Designing a minibinder against a pilus assembly transmembrane protein

The starting design was a 70-residue minibinder directed at a pilus assembly transmembrane protein from the Rhizobium/Agrobacterium group. None of the binders described here was made or assayed; their structures and binding outcomes are all computed predictions.

Target sequence, possibly a single domain of the protein: MTPSFSAKMPRPNAPETIDLEFAVENALAIAEDIDGPDVFVTADGPKIVLSGWLATEEEIDRAGKIAATICGIARVDNQIVRG

Starting binder: SNLSKEELIEAIRTLFADAIDEILRKSGDEELIENLRRQKPIILEQAEQNPESFDIDKVKRMLRRRVERA

A model of the two together, with the target as the first chain:
């Protein structure tokens, strides 16, 4: 645990949606089971919208779960299309 | 570059229009066209929020891939 563990606590719904956008983008980029060059992550008010295309329903579901782990299920709007 | 926010938005709209036209000519895949029309406003919103950091080349590559698979 670092001193900047944000000793206050982890915040799955972090105060700035832009920070969540970057965190989700980074997490999707390093996930080896997601090949998502056509995935977009957009902050839309309190929500994080996932959009674009992934080849399989498994990847789409996986992307949604990764985003939900980072910013909380209630904030994720998964609009990725299979294609 | 003289690309303003308004010019970025119009470029994105033109890219989508051109891709949809090409898909119509190539296969007429109505489901793909409808999905592109649904995705367009979401992608435009991202460009509206952060026009100076928006990666239009990513949109170009995505649209090319959709057209190639049509």
């Amino acid at each position: 645990m670092t001193p900047s563990f944000s000793a206050k606590m982890p915040r799955p719904n972090a105060p700035e949606t832009i920070d969540l956008e970057f965190a989700v983008e980074n997490a999707l980029a390093i996930a080896e089971d997601i090949d998502g060059p056509d995935v977009f992550v957009t902050a839309d008010g309190p929500k994080i919208v996932l959009s674009g295309w992934l080849a399989t329903e498994e990847e789409i579901d996986r992307a949604g779960k990764i985003a939900a782990t980072i910013c909380g299920i209630a904030r994720v709007d998964n609009q990725i299309v299979r294609g | 570059s003289n690309l303003s926010k308004e010019e970025l938005i119009e470029a994105i709209r033109t890219l989508f229009a051109d891709a949809i036209d090409e898909i119509l000519r190539k296969s007429g895949d109505e489901e793909l066209i409808e999905n592109l029309r649904r995705q367009k406003p979401i992608i435009l919103e991202q460009a509206e929020q952060n026009p100076e950091s928006f990666d239009i080349d990513k949109v170009k590559r995505m649209l090319r891939r959709r057209v190639e698979r049509a």

The binder laid its second and third helices against the target strand running from V39 to D44 and the loops nearby. Binder I43, K58, V59 and M62 gathered around target F40, while binder L36, Q39, M62 and R66 leaned on target W53. Hydrogen bonds to the target backbone ran from binder Q39 to G52 and Q79, from Q46 to V41, from Q49 to A43, from K58 to V39 and from R66 to G83. Binder R65 and R66 formed salt bridges with target D38, and binder E45 lay near the like-charged target D44.

Each round mutated the template, meaning the best design so far, beginning with this one.

Round 1. With R38Q/Q39N/K58H, predicted binding came out far weaker than for the template, which was kept. Binder Q39 and K58 had both hydrogen-bonded to the target backbone, whereas R38 only grazed target V81. The variant could not be placed reliably. Asparagine and histidine may have been too short to reach the same backbone groups, although the three mutations could not be judged separately.

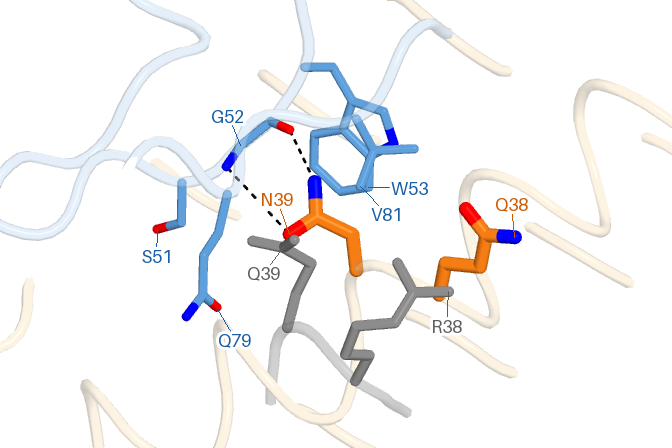
Binder Q39N and R38Q, with old side chains in gray, new ones in orange and target S51, G52, W53, Q79 and V81 in blue. Throughout, dashed lines are the polar contacts of just the one model drawn; some don't hold up in repeat predictions, and the text doesn't count them.

Round 2. Carrying Q39E/R65Q, the binder was predicted to bind much worse than the template and had no dependable position on the target. Glutamate has the reach of glutamine but lacks the amide that can donate hydrogen bonds to the backbone of target G52 and Q79. R65Q also removed a positive charge paired with target D38. Either loss could have mattered, and neither mutation was kept.

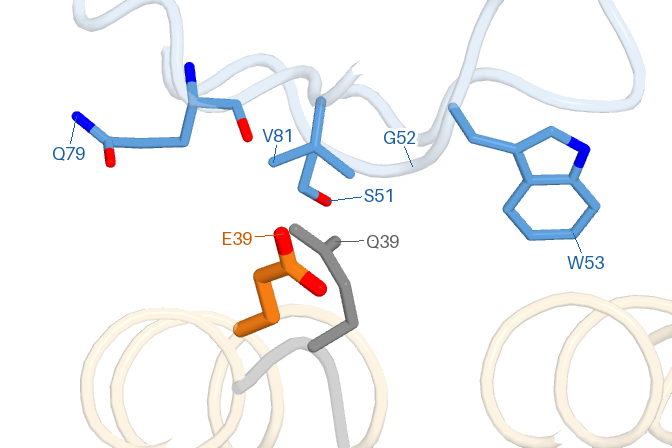
Binder Q39E beside target S51, G52, W53, Q79 and V81.

Round 3. The N50R/R69Y variant probably bound the target better, according to the prediction, and became the template. Binder N50, in a loop, had lacked a consistent partner, but the longer arginine reached target I18. Binder R69 had brushed target G83, and Y69 made no lasting contact; binder R66 also lost its hydrogen bond to G83. The new loop contact seemed the likelier source of the gain, though the mutations arrived together.

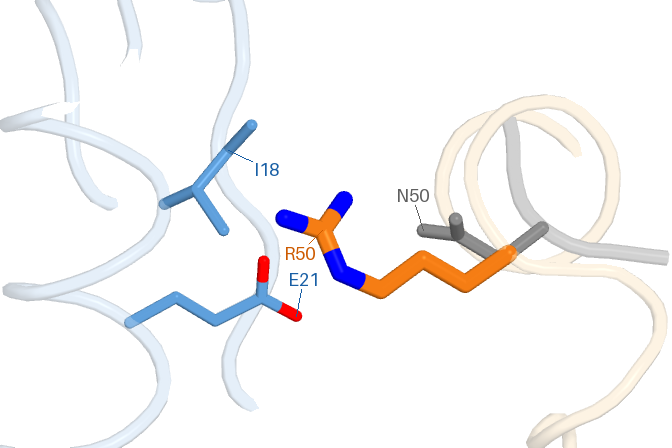
Binder N50R with target I18 and E21.

Round 4. The R50V variant engaged the target far less strongly in the model than the template did, so R50 stayed. Where arginine had rested against target I18, valine left no trustworthy arrangement of the complex. This single mutation showed that position 50 mattered. A small hydrophobic side chain might seem a natural partner for isoleucine, but length, positive charge or both were apparently needed.

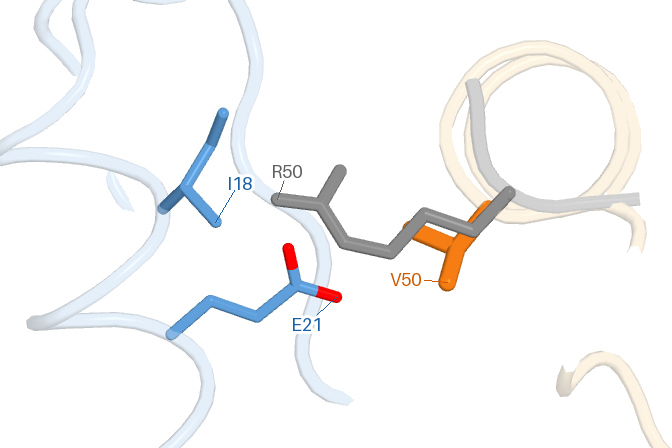
Binder R50V, laid onto the earlier design's pose, near target I18 and E21.

Round 5. L36F/R50Y left the binder's predicted hold much looser than the template's and was dropped. Binder L36 had lain against target W53 and R50 against target I18, but the new contacts could not be established. Phenylalanine may have crowded the tryptophan. Tyrosine, like valine before it, removed the charge at position 50, which alone might have accounted for the loss.

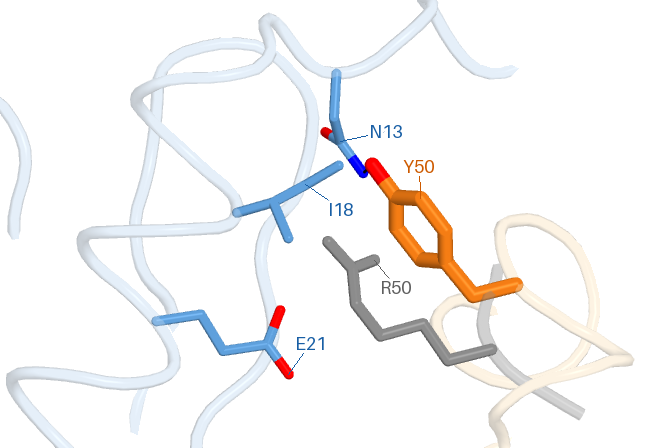
Binder R50Y with target N13, I18 and E21.

Round 6. L32F/R65L amounted to a large predicted downgrade and was not retained. Binder L32 had only skimmed target W53, while R65 had lain along target P37 and D38 and paired with the aspartate's charge. No convincing complex emerged. Leucine cannot form that salt bridge, which offered one explanation, although the extra bulk at position 32 could also have contributed.

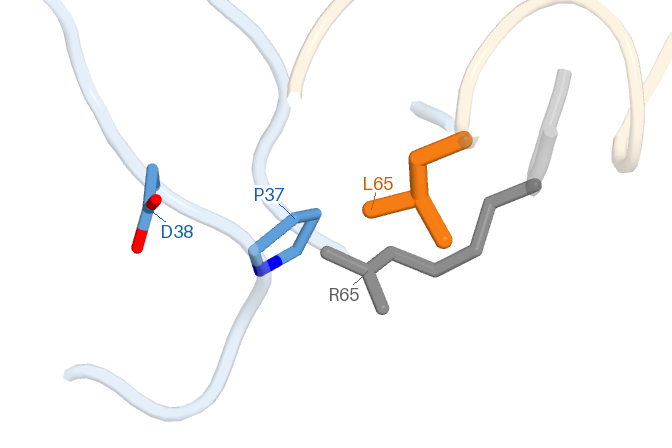
Binder R65L beside target P37 and D38.

Round 7. With R38H/R65M, computed binding came out far weaker, and the template stood. Binder R38 had made only glancing contact with target Q79, so suspicion fell first on the salt bridge from binder R65 to target D38. Methionine is long and flexible but uncharged. The variant's placement was too uncertain to show what either new side chain did.

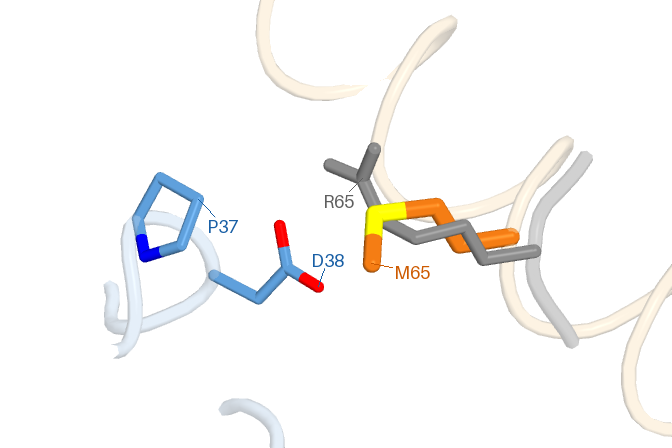
Binder R65M with target P37 and D38.

Round 8. Carrying Q46K, the binder was predicted to bind better, and this variant became the template. Binder Q46 had hydrogen-bonded to target E21 and the V41 backbone while touching T42. Lysine kept the backbone bond and the T42 contact, added packing against V41 and formed salt bridges with E21 and E25 on a target helix. Its charged amine apparently suited a site where a backbone acceptor lay beside acidic side chains.

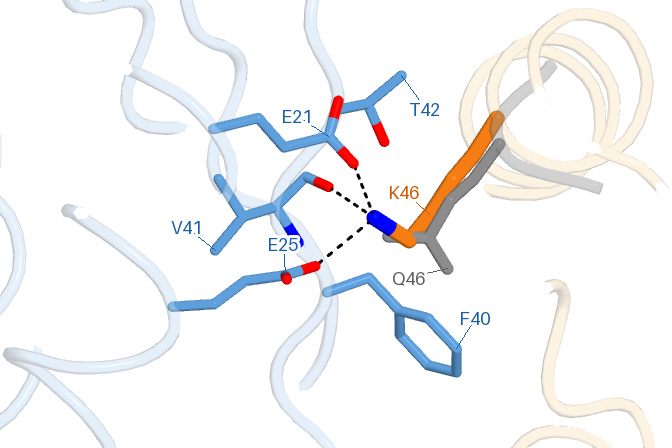
Binder Q46K among target E21, E25, F40, V41 and T42.

Round 9. The I43L/E45R/Q49R variant probably bound the target better, as modelled, and all three mutations entered the template. Binder E45 had touched target T42 and sat near the negative D44; R45 instead lay against D44 in a salt bridge. Binder L43 still met target F40, and R49 kept the backbone hydrogen bond to target A43 while adding packing there. Turning repulsion into attraction was the most plausible benefit, but no variant isolated it.

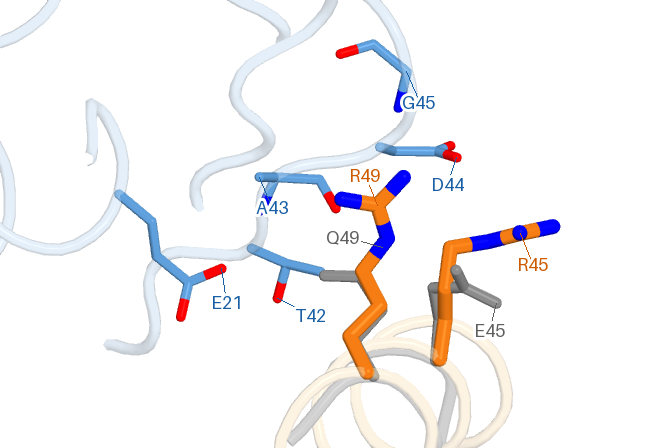
Binder Q49R and E45R with target E21, T42, A43, D44 and G45.

Round 10. The R66L variant was predicted to engage the target far less strongly than the template did and was discarded. Leucine preserved the contact with target W53 but lost the salt bridge to target D38, and binder Q39 no longer packed against target G52. Hydrophobic contact with the tryptophan was seemingly not enough at position 66.

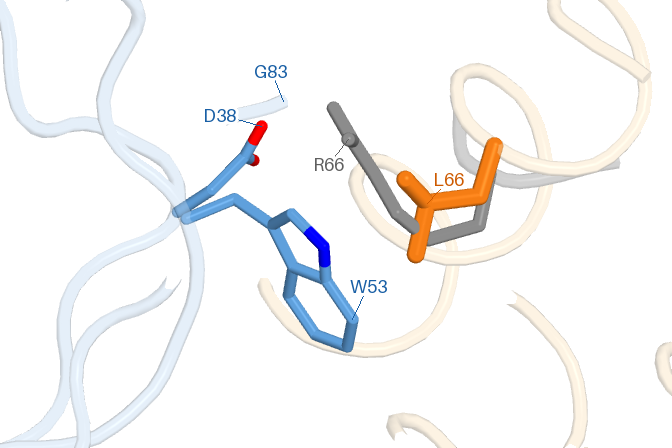
Binder R66L near target D38, W53 and G83.

Round 11. R66K left the modelled hold looser than the template's, so arginine remained. Lysine kept both the salt bridge with target D38 and the packing against W53. Binder Q39 exchanged its packing on target G52 for a hydrogen bond to S51, and binder N35 and R50 picked up target W53 and I18, respectively. The retained charge may be why lysine cost less than leucine, but the contacts did not explain why it fell short of arginine.

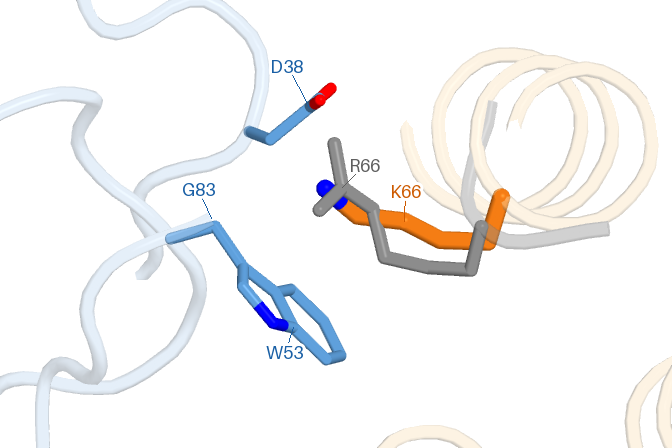
Binder R66K near target D38, W53 and G83.

Round 12. Q39N/K58P/R66M was a steep downgrade in predicted binding and was set aside. No reliable bound structure was found. The mutations shortened binder Q39, removed the K58 amine that bonded to the target V39 backbone, and took away the R66 charge facing target D38. Proline could also have distorted the third helix, so several causes were possible.

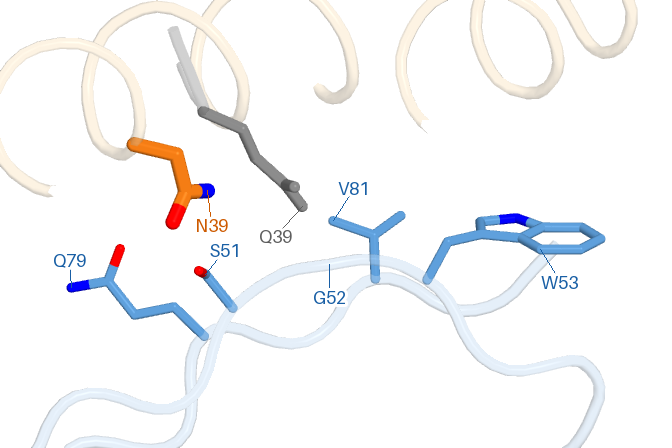
Binder Q39N with target S51, G52, W53, Q79 and V81.

Round 13. With R65M alone, predicted binding came out weaker than for the template, which kept R65. The salt bridge and the packing along target P37 and D38 gave way to a faint touch on D38, suggesting that the charge helped hold this side chain against the loop. The loss was smaller than in round 7, but that variant had a second mutation and an earlier template.

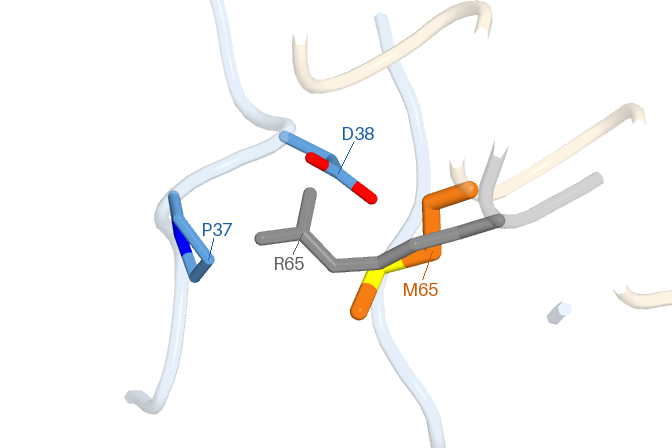
Binder R65M beside target P37 and D38.

Round 14. Carrying R38H/K46H, the binder was expected to bind worse than the template and was not taken forward. Binder H46 touched and hydrogen-bonded to target T42 but gave up the salt bridges to E21 and E25 and the bond to the V41 backbone. Binder H38 had no stable partner. Elsewhere, binder R49 gained a salt bridge to target D44, R45 lost its packing there, and R50 met target I18. These shifts apparently did not make up for losing the lysine, though R38H may have shared responsibility.

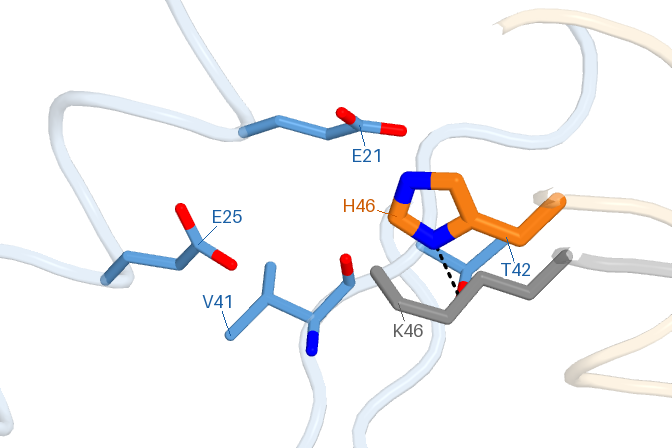
Binder K46H among target E21, E25, V41 and T42.

Round 15. The V59L variant probably bound about as well as the template, by prediction, and V59 was retained. Both side chains rested on target F40, so the site seemed to tolerate an extra carbon without rewarding it. Binder N35 gained contact with target W53. Binder Q39 again lost its packing on target G52, which suggested that this detail alone had not caused the earlier losses.

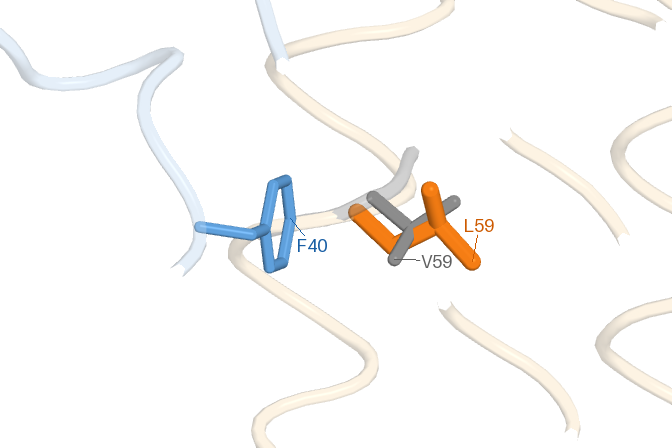
Binder V59L with target F40.

Round 16. The R61T variant engaged the target about as strongly in the model as the template did, and the template was unchanged. Binder R61 had only just reached target D38, and threonine made no persistent contact, while binder R49 and R50 gained contact with target I18. Unlike R65 and R66, this arginine had formed no salt bridge, which probably made it dispensable.

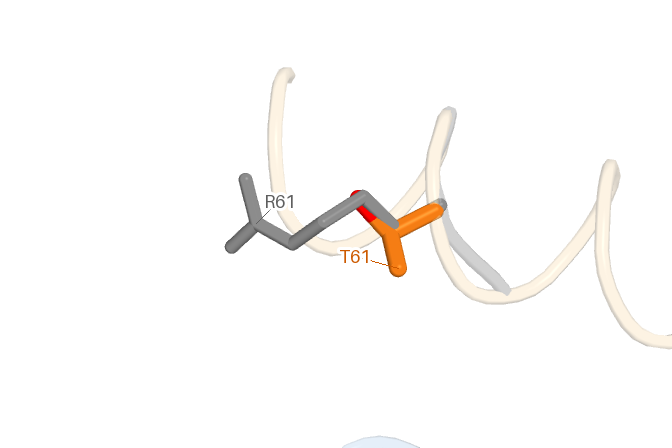
Binder R61T, with no target residue close enough to be drawn.

Round 17. L43M/M62R left the predicted hold far looser than the template's and was rejected. Binder L43 had met target F40, and M62 had spanned target D38, F40 and W53. The variant could not be positioned with confidence. Although the aspartate was close, arginine at 62 probably put a charge into a largely hydrophobic contact; the effect of L43M was not separated.

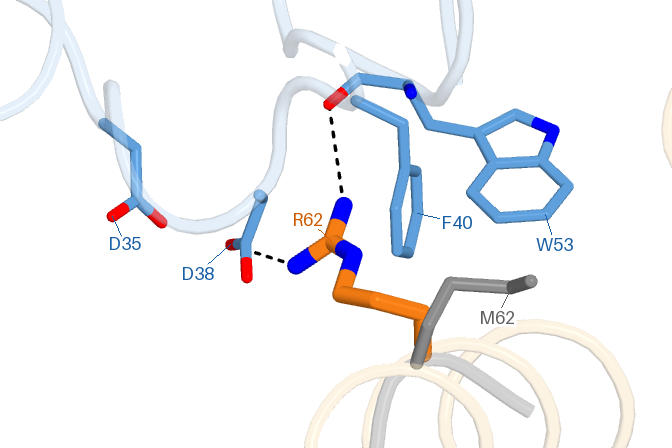
Binder M62R among target D35, D38, F40 and W53.

Round 18. L43R counted as a severe predicted downgrade, and leucine stayed. Its packing against target F40 was replaced by a complex too uncertain to interpret. Isoleucine and leucine had both fitted here, so the likely problem was burying a longer, charged side chain against the ring.

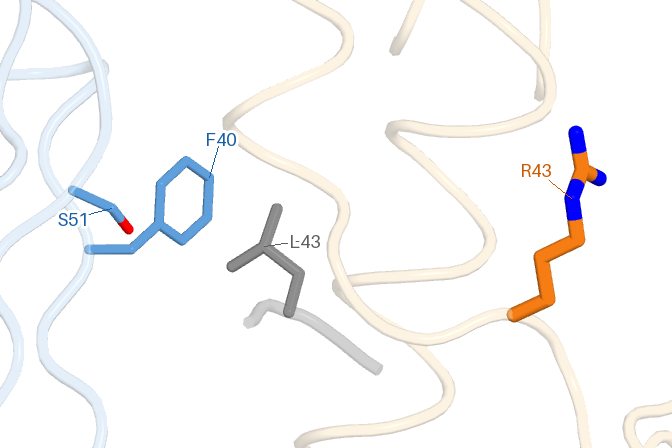
Binder L43R, laid onto the earlier design's pose, near target F40 and S51.

The best design overall was the template from round 9, which carried I43L/E45R/Q46K/Q49R/N50R/R69Y. It was predicted to bind far better than the starting design, with a confidently modelled interface.

Final binder: SNLSKEELIEAIRTLFADAIDEILRKSGDEELIENLRRQKPILLRKAERRPESFDIDKVKRMLRRRVEYA

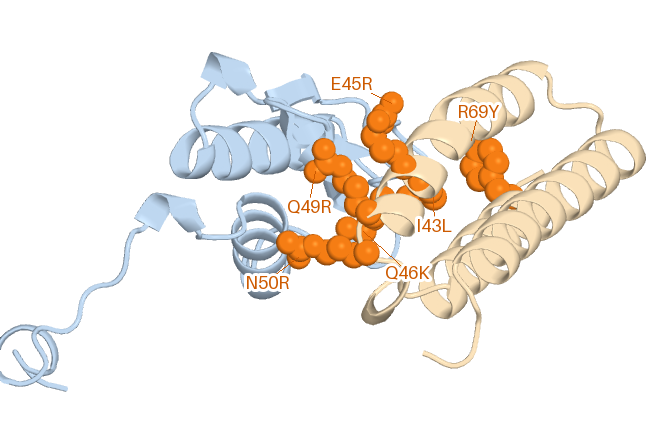
The whole final complex, with the target in pale blue, the binder in pale orange and side chains that differ from the start as orange spheres.

The predictions favored a hydrophobic center on the binder, with L43 and V59 against target F40, L36 against target W53, and M62 touching both. Isoleucine or leucine served at 43, and valine or leucine at 59. Around this center they favored side chains able to donate hydrogen bonds to the target backbone: binder Q39 to G52 and Q79, K46 to V41, R49 to A43 and K58 to V39. The case for Q39 and K58 rested on their contacts and on combined mutations.

At the acidic rim, the predictions favored long, positive side chains with specific partners. Binder K46 paired with target E21 and E25, R45 with target D44, and R65 and R66 with target D38, with arginine preferred to lysine at 66. Binder R50, whose contact with target I18 came and went, formed a salt bridge with target D19 in the final model. The changes to avoid were neutralizing these paired charges, placing an acid beside target D44, shortening the backbone donors, and bringing arginine into the hydrophobic center around target F40.